User: A phenylalanine sits on a strand of my target, a MaoC-like domain-containing protein from Actinomycetes, where a nanobody is modelled to dock.

Target: MTDYGSTATVFSQDDLDAFGIVSGGTGLIHTEPEYARTTSFGATLVQGIYLLAVVERQLCELVPNWADGGTISVKFVSPVKTGDEFRVHFASDPDEQNRVQIEAHAGDRVALAGTAQLPA

Starting nanobody: QVQLQESGGGLVQAGGSLRLSCAASGGRSFSFRMAWFRQAPGKAREFAAGILVLSGRTDYEDSVKGRFTISRDNAKNTMYLQMNSLKPEDTAVYYCAASTTVTGYDLSRPDDYQYWGKGTQVTVSS

Modelled complex:
Amino acid sequence: MTDYGSTATVFSQDDLDAFGIVSGGTGLIHTEPEYARTTSFGATLVQGIYLLAVVERQLCELVPNWADGGTISVKFVSPVKTGDEFRVHFASDPDEQNRVQIEAHAGDRVALAGTAQLPA
Amino acid sequence: QVQLQESGGGLVQAGGSLRLSCAASGGRSFSFRMAWFRQAPGKAREFAAGILVLSGRTDYEDSVKGRFTISRDNAKNTMYLQMNSLKPEDTAVYYCAASTTVTGYDLSRPDDYQYWGKGTQVTVSS
């Protein structure tokens, strides 16, 4: 099963719940829609580590030796809600040969930004 | 600022072969993706073949699959298109393209490429 050219990830509540079980990210804001509806967000939030996992998976597909020493450093700029379209953009760094700029969006908002270093 | 220079075009009989080259120079950023597009007279520019530079993963338009092979020599910073079993309908100006950005893995969209060569004419006679 190969999803070439997928440009957006949309997270369901089932996805958040499953990820919570395996990662330990089981706070109410991630796993309880009724609770989340009472917050200013109005919906459950995707775990930060889950967003990073999506970014790293895409890097693995772009960079065949990523697992041999690739590193990621990111900031979580704004929350990603269940149902948001999450898109990851990569740009090669103009000044560093092995550095990649990362910017991911939830719709029009920047959700995550940072850099990756490619394996040597 | 990346500059792209195509070479290797020309006139060839149907069934023949040509190898196109695209040399990249300038700029300090590496390309994430490179591609060949082609434009026949009176038609829109169309994707022919593309490559993800770091992984070597390739993609081809259905009409050229099995006949064309895209490759890259990282040391020379040069992309190639080997074109075998050429047909009159392959007649077109062939453009190389490159981008220092990537979202997803679709290689076929001209709007995703920042840098373009001037093109090289390929003419296949019957």

What surrounds it?

Expert: That is the target's F90, on the strand spanning R87 to S92, with a helix bearing Q58, E61 and L62 nearby. Numbering runs sequentially along each chain, without an antibody scheme. All structures and binding effects here are inferred by computation, not observed.

User: What does F30L do in the binder's CDR1?

Expert: F30 rests against the target's S92, V100 and L118, and its backbone hydrogen-bonds to S92. Predicted affinity decreases sharply, and no reliable pose emerges. Leucine may fit this particular arrangement less well than the flat ring.

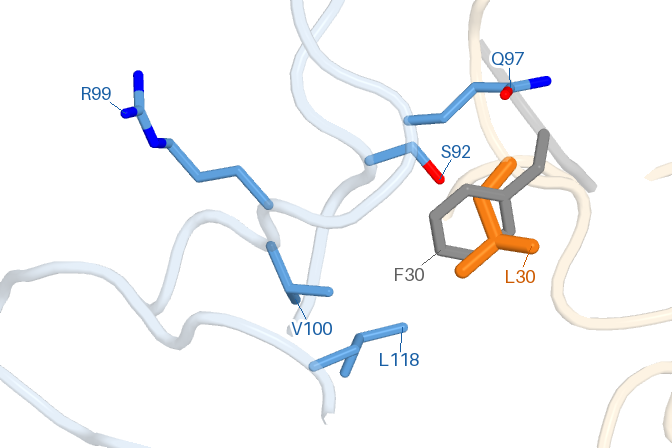
F30L near target S92, V100 and L118, with the old side chain gray, the new one orange and target residues blue. The close-ups each come from a single predicted structure, whose polar contacts are dashed; some don't hold up in repeat predictions, and the text doesn't count them.

User: And R57D in CDR2?

Expert: R57 has no lasting target contact. Computed binding goes far down, leaving the pose uncertain. Contacts don't explain this, though aspartate might be repelled by the target's acidic E61.

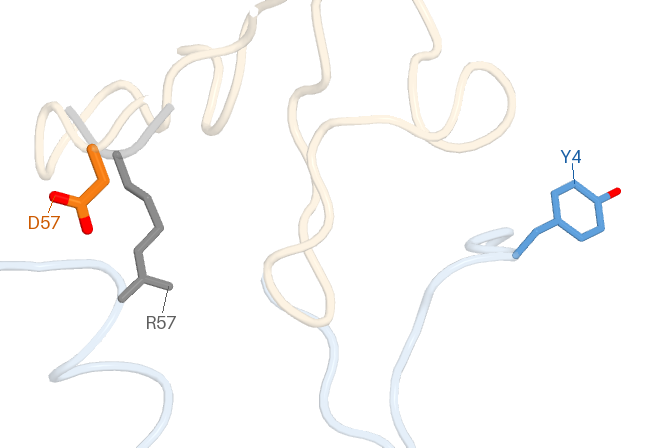
R57D with target Y4.

User: What about S55A, also in CDR2?

Expert: S55 lies against the target's P64. The design ranks better and becomes the incumbent, the best so far. Alanine only grazes target E61, L62 and P64, and binder Y105 loses its hydrogen bond to E61. Shedding a hydroxyl may suit this largely nonpolar spot.

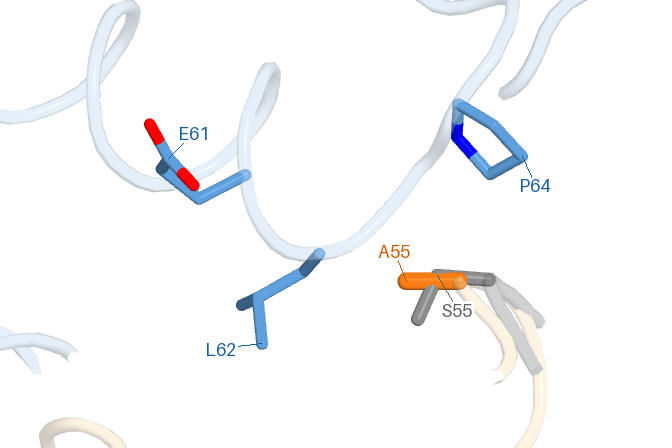
S55A beside target E61, L62 and P64.

User: Suppose F30L is paired with R57W?

Expert: In the incumbent, F30 keeps its original contacts and R57 forms a salt bridge with target E61. The pair is predicted to destabilize the complex greatly. L30 retains only the backbone bond, and W57 makes no stable contact. Lost packing and lost charge pairing could both contribute.

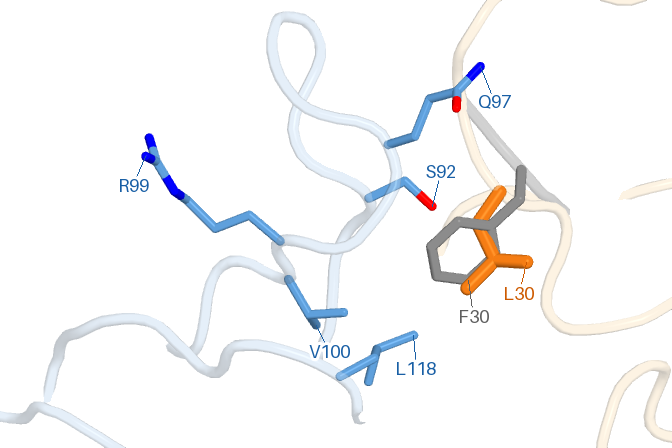
F30L among target S92, V100 and L118.

User: How about F30Y, L52F and T103S?

Expert: F30 meets target S92, V100 and L118; CDR2's L52 touches target L62; CDR3's T103 leans on and hydrogen-bonds to target H89. This design ranks far worse. Without a dependable pose, the blame can't be divided.

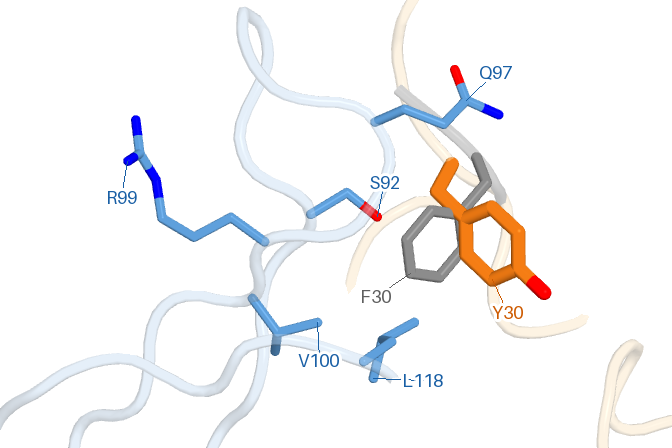
F30Y near target S92, V100 and L118.

User: And F30G with S108Q?

Expert: F30 has those same partners, while CDR3's S108 has no regular one. Predicted affinity decreases steeply, and the docking is unresolved. Glycine removes the side chain and may loosen CDR1, but its effect isn't isolated.

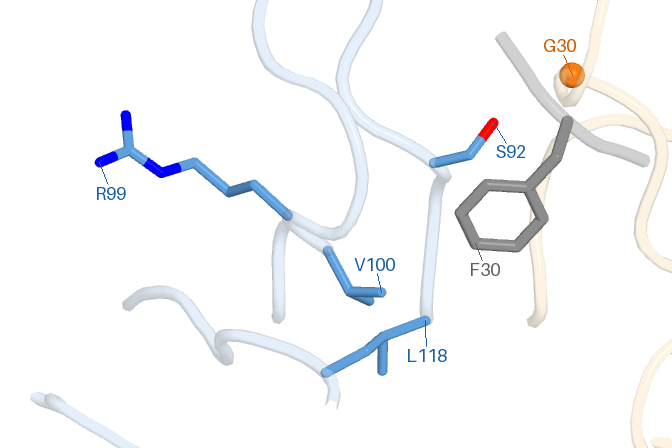
F30G with target S92, V100 and L118.

User: What happens with F32L, Y105L and D111V?

Expert: CDR1's F32 covers target F90, A91, S92 and V100. In CDR3, Y105 touches target G5, E61 and L62, while D111 has no persistent contact. Computed binding goes up, and all three substitutions enter the incumbent. L32 keeps the ring's partners, L105 lies against target Q58 and E61, and V111 stays unengaged. Binder A55 settles onto target L62, V63 and P64, although some contacts elsewhere lapse. Smaller side chains may let the loops seat differently, but no single substitution can claim the gain.

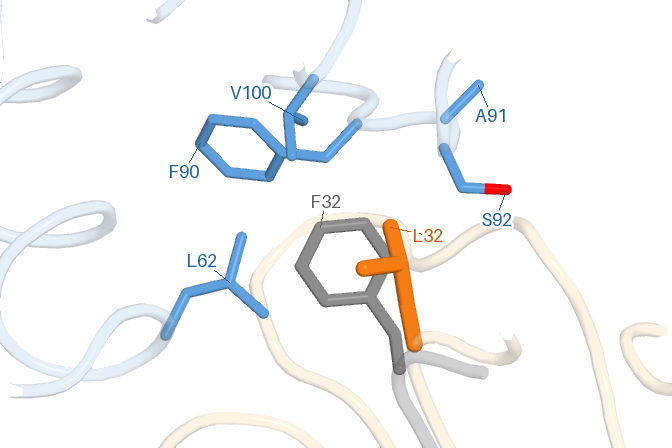
F32L against target L62, F90, A91, S92 and V100.

User: What does F30N do?

Expert: F30 now touches target S92, Q97 and V100. Predicted affinity is essentially unchanged, so the incumbent stays. Asparagine keeps only the backbone bond to S92. The ring thus seems dispensable in this background, and packing alone can't explain how position 30 behaves.

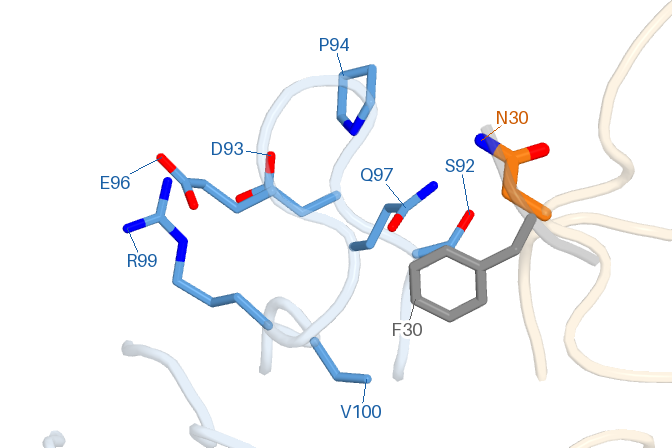
F30N near target S92, Q97 and V100.

User: How do R28S, A55S and L105F fare?

Expert: In CDR1, R28's backbone bonds to target Q97. A55 sits on target L62, V63 and P64, with a backbone bond to L62, and L105 meets target Q58 and E61. The design ranks about level and isn't adopted. S28 brushes target P94, S55 adds a hydrogen bond to E61's backbone, and F105 also reaches L62. Binder L32, L52 and V102 lose some packing, so gains and losses may cancel.

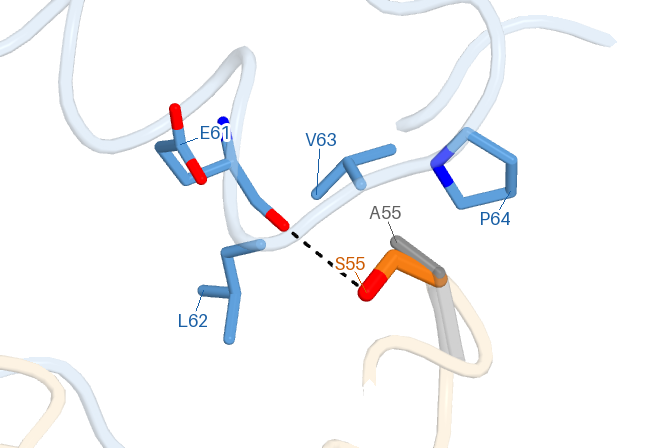
A55S beside target E61, L62, V63 and P64.

User: And R33K in CDR1 with P110W in CDR3?

Expert: Neither original residue consistently touches the target. The pair is predicted to improve binding and joins the incumbent. The new residues don't engage the target either, but binder L105 gains contact with target L62 and F90. The effect may be indirect, through the shape of CDR3.

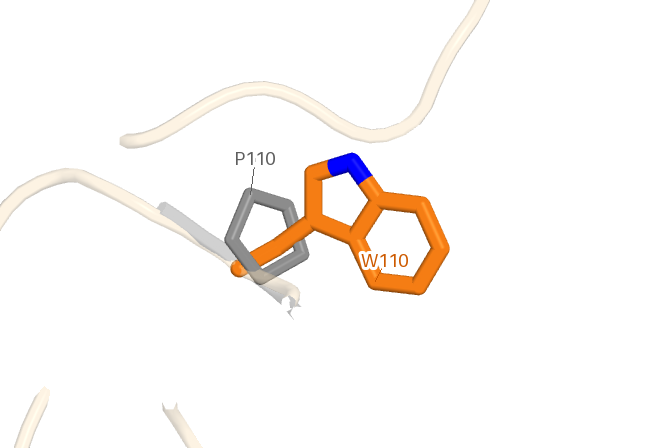
P110W, with no target residue close enough to draw.

User: What about G104D in CDR3?

Expert: G104 hydrogen-bonds to target V88, backbone to backbone. Computed binding goes down heavily. Aspartate touches target T7, but the V88 bond disappears, and binder L52 and A55 come off target L62. Glycine's small size or backbone freedom probably allows the close approach to the strand.

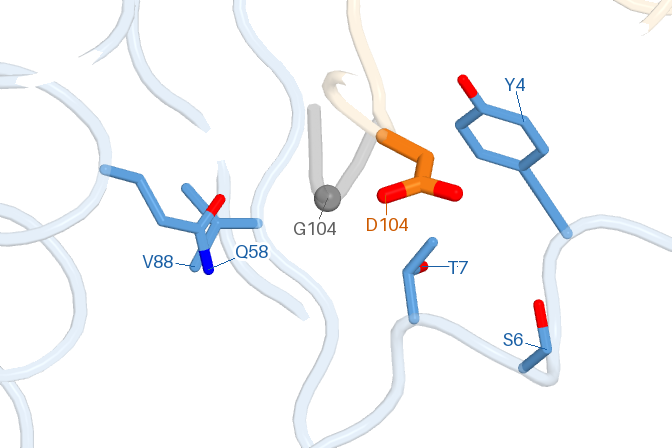
G104D near target T7, Q58 and V88.

User: Suppose F30M comes with T103S?

Expert: F30 contacts target S92 and Q97; T103 touches target T7, R87 and H89, hydrogen-bonding to H89. Together they are predicted to impair binding. M30 keeps just the backbone bond, S103 holds only H89, and binder A55 loses its packing. Threonine's methyl may help span the site, though either substitution could be responsible.

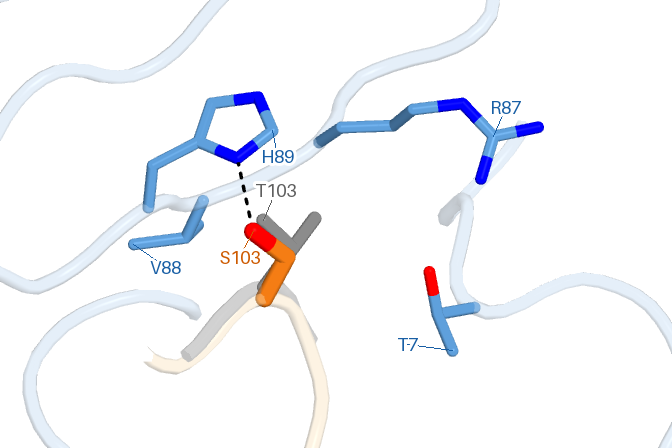
T103S with target T7, R87, V88 and H89.

User: What of R28I, V102M and L105T?

Expert: R28 skims target P94 and Q97. CDR3's V102 rests on target F90 and pairs with its backbone, while L105 spans target Q58, E61, L62 and F90. Predicted affinity decreases. I28 meets P94, but M102 keeps only the backbone bond, T105 touches only E61, and binder R57's salt bridge breaks. Thinner nonpolar cover over F90 is a plausible cause.

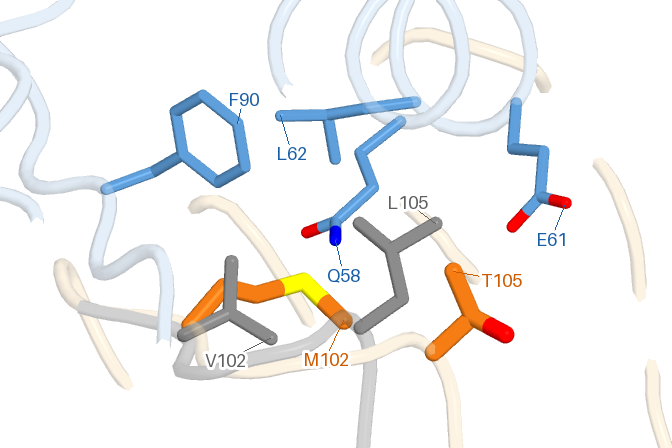
L105T and V102M near target Q58, E61, L62 and F90.

User: And L32M, R57K and R109K?

Expert: L32 lies on target F90, A91 and S92, R57 pairs with target E61, and CDR3's R109 grazes target T7. Computed binding holds about steady, and the incumbent remains. M32 additionally reaches target L62 and V100, K57 preserves the salt bridge, and K109 forms one with target D3. These similar side chains seem tolerated, but extra contacts bring no net gain.

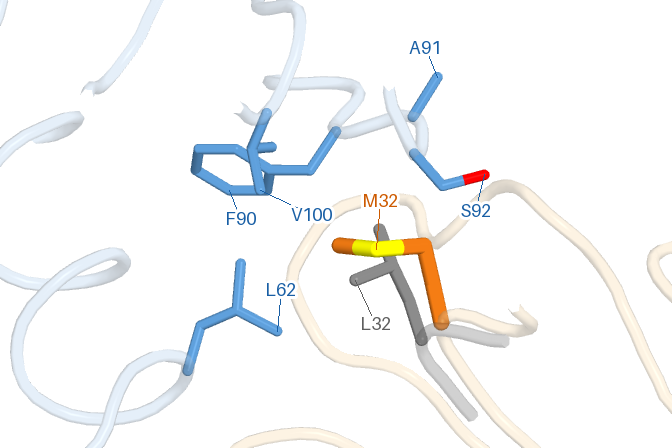
L32M against target L62, F90, A91, S92 and V100.

User: How about V102R with R109N?

Expert: V102 holds target F90 through side chain and backbone, whereas R109 hardly reaches target T7. The pair is predicted to destabilize the complex severely, and no trustworthy pose results. A long, charged residue against nonpolar F90 is the likelier culprit, though it isn't tested alone.

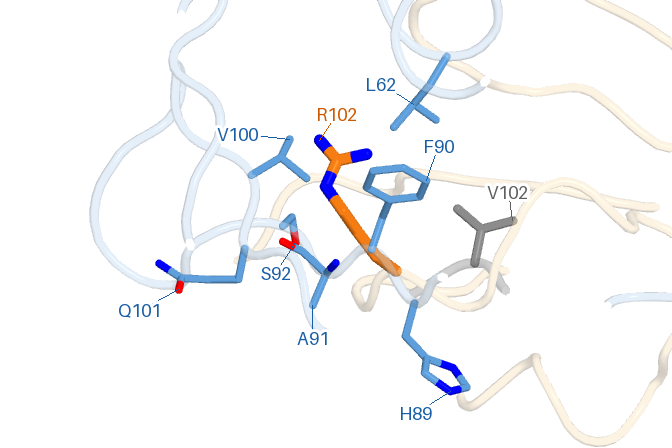
V102R near target L62, H89 and F90.

User: What does T100P do in the binder's CDR3?

Expert: Binder T100 has a backbone hydrogen bond with target S92. The ranking scarcely moves, so threonine stays. The bond survives with proline, which has no amide hydrogen, suggesting that the binder supplies the carbonyl and the side chain matters little.

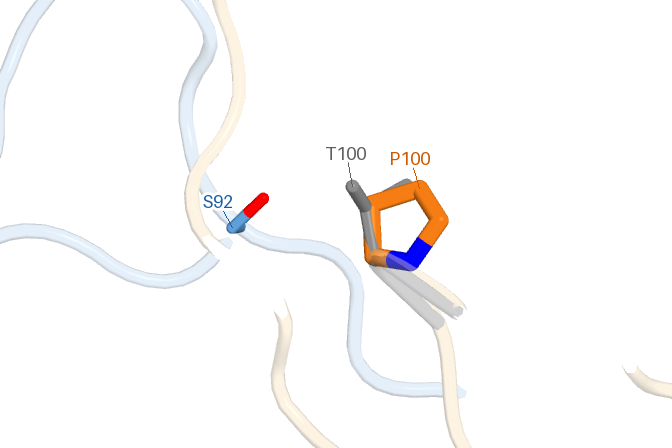
T100P beside target S92.

User: And R28Y with F30E?

Expert: R28 lightly touches target P94 and Q97, and F30 contacts target S92 and Q97. Predicted affinity decreases drastically, with no convincing pose. Glutamate might be repelled by the target's D93 and E96, but tyrosine's share is unknown.

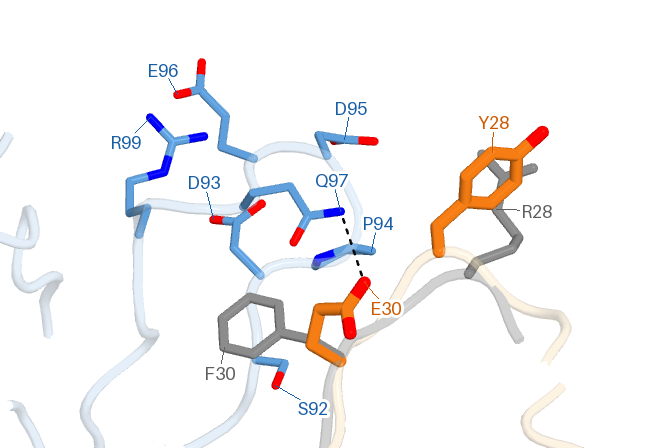
F30E and R28Y near target S92, D93, P94, E96 and Q97.

User: Which design comes out best, and what does this target want?

Expert: The incumbent carrying F32L, R33K, S55A, Y105L, P110W and D111V ranks far better than the start, with a confidently predicted interface.

Best design: QVQLQESGGGLVQAGGSLRLSCAASGGRSFSLKMAWFRQAPGKAREFAAGILVLAGRTDYEDSVKGRFTISRDNAKNTMYLQMNSLKPEDTAVYYCAASTTVTGLDLSRWVDYQYWGKGTQVTVSS

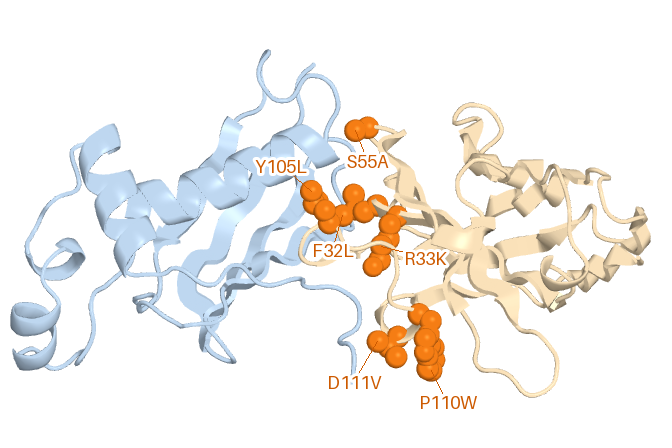
The whole final complex, with the target pale blue, the binder pale orange and side chains that differ from the start as orange spheres.

The predictions favor a CDR3 whose backbone pairs with the target's strand: binder T100 with S92, V102 with F90, and G104 with V88. Position 100 accepts proline, but glycine is preferred at 104, and threonine at 103 spans target T7, R87 and H89. Around target F90 they favor moderate nonpolar side chains, namely binder L32, V102 and L105. In CDR2 they favor small A55 against target L62, V63 and P64, and a positive residue at 57 facing target E61. Phenylalanine is the safest choice at binder 30, although asparagine is tolerated in one background.

They disfavor aspartate at binder 57 or 104 and leucine at 30. Arginine at 102, threonine at 105 and glutamate at 30 are also suspect, though each appears only alongside other substitutions.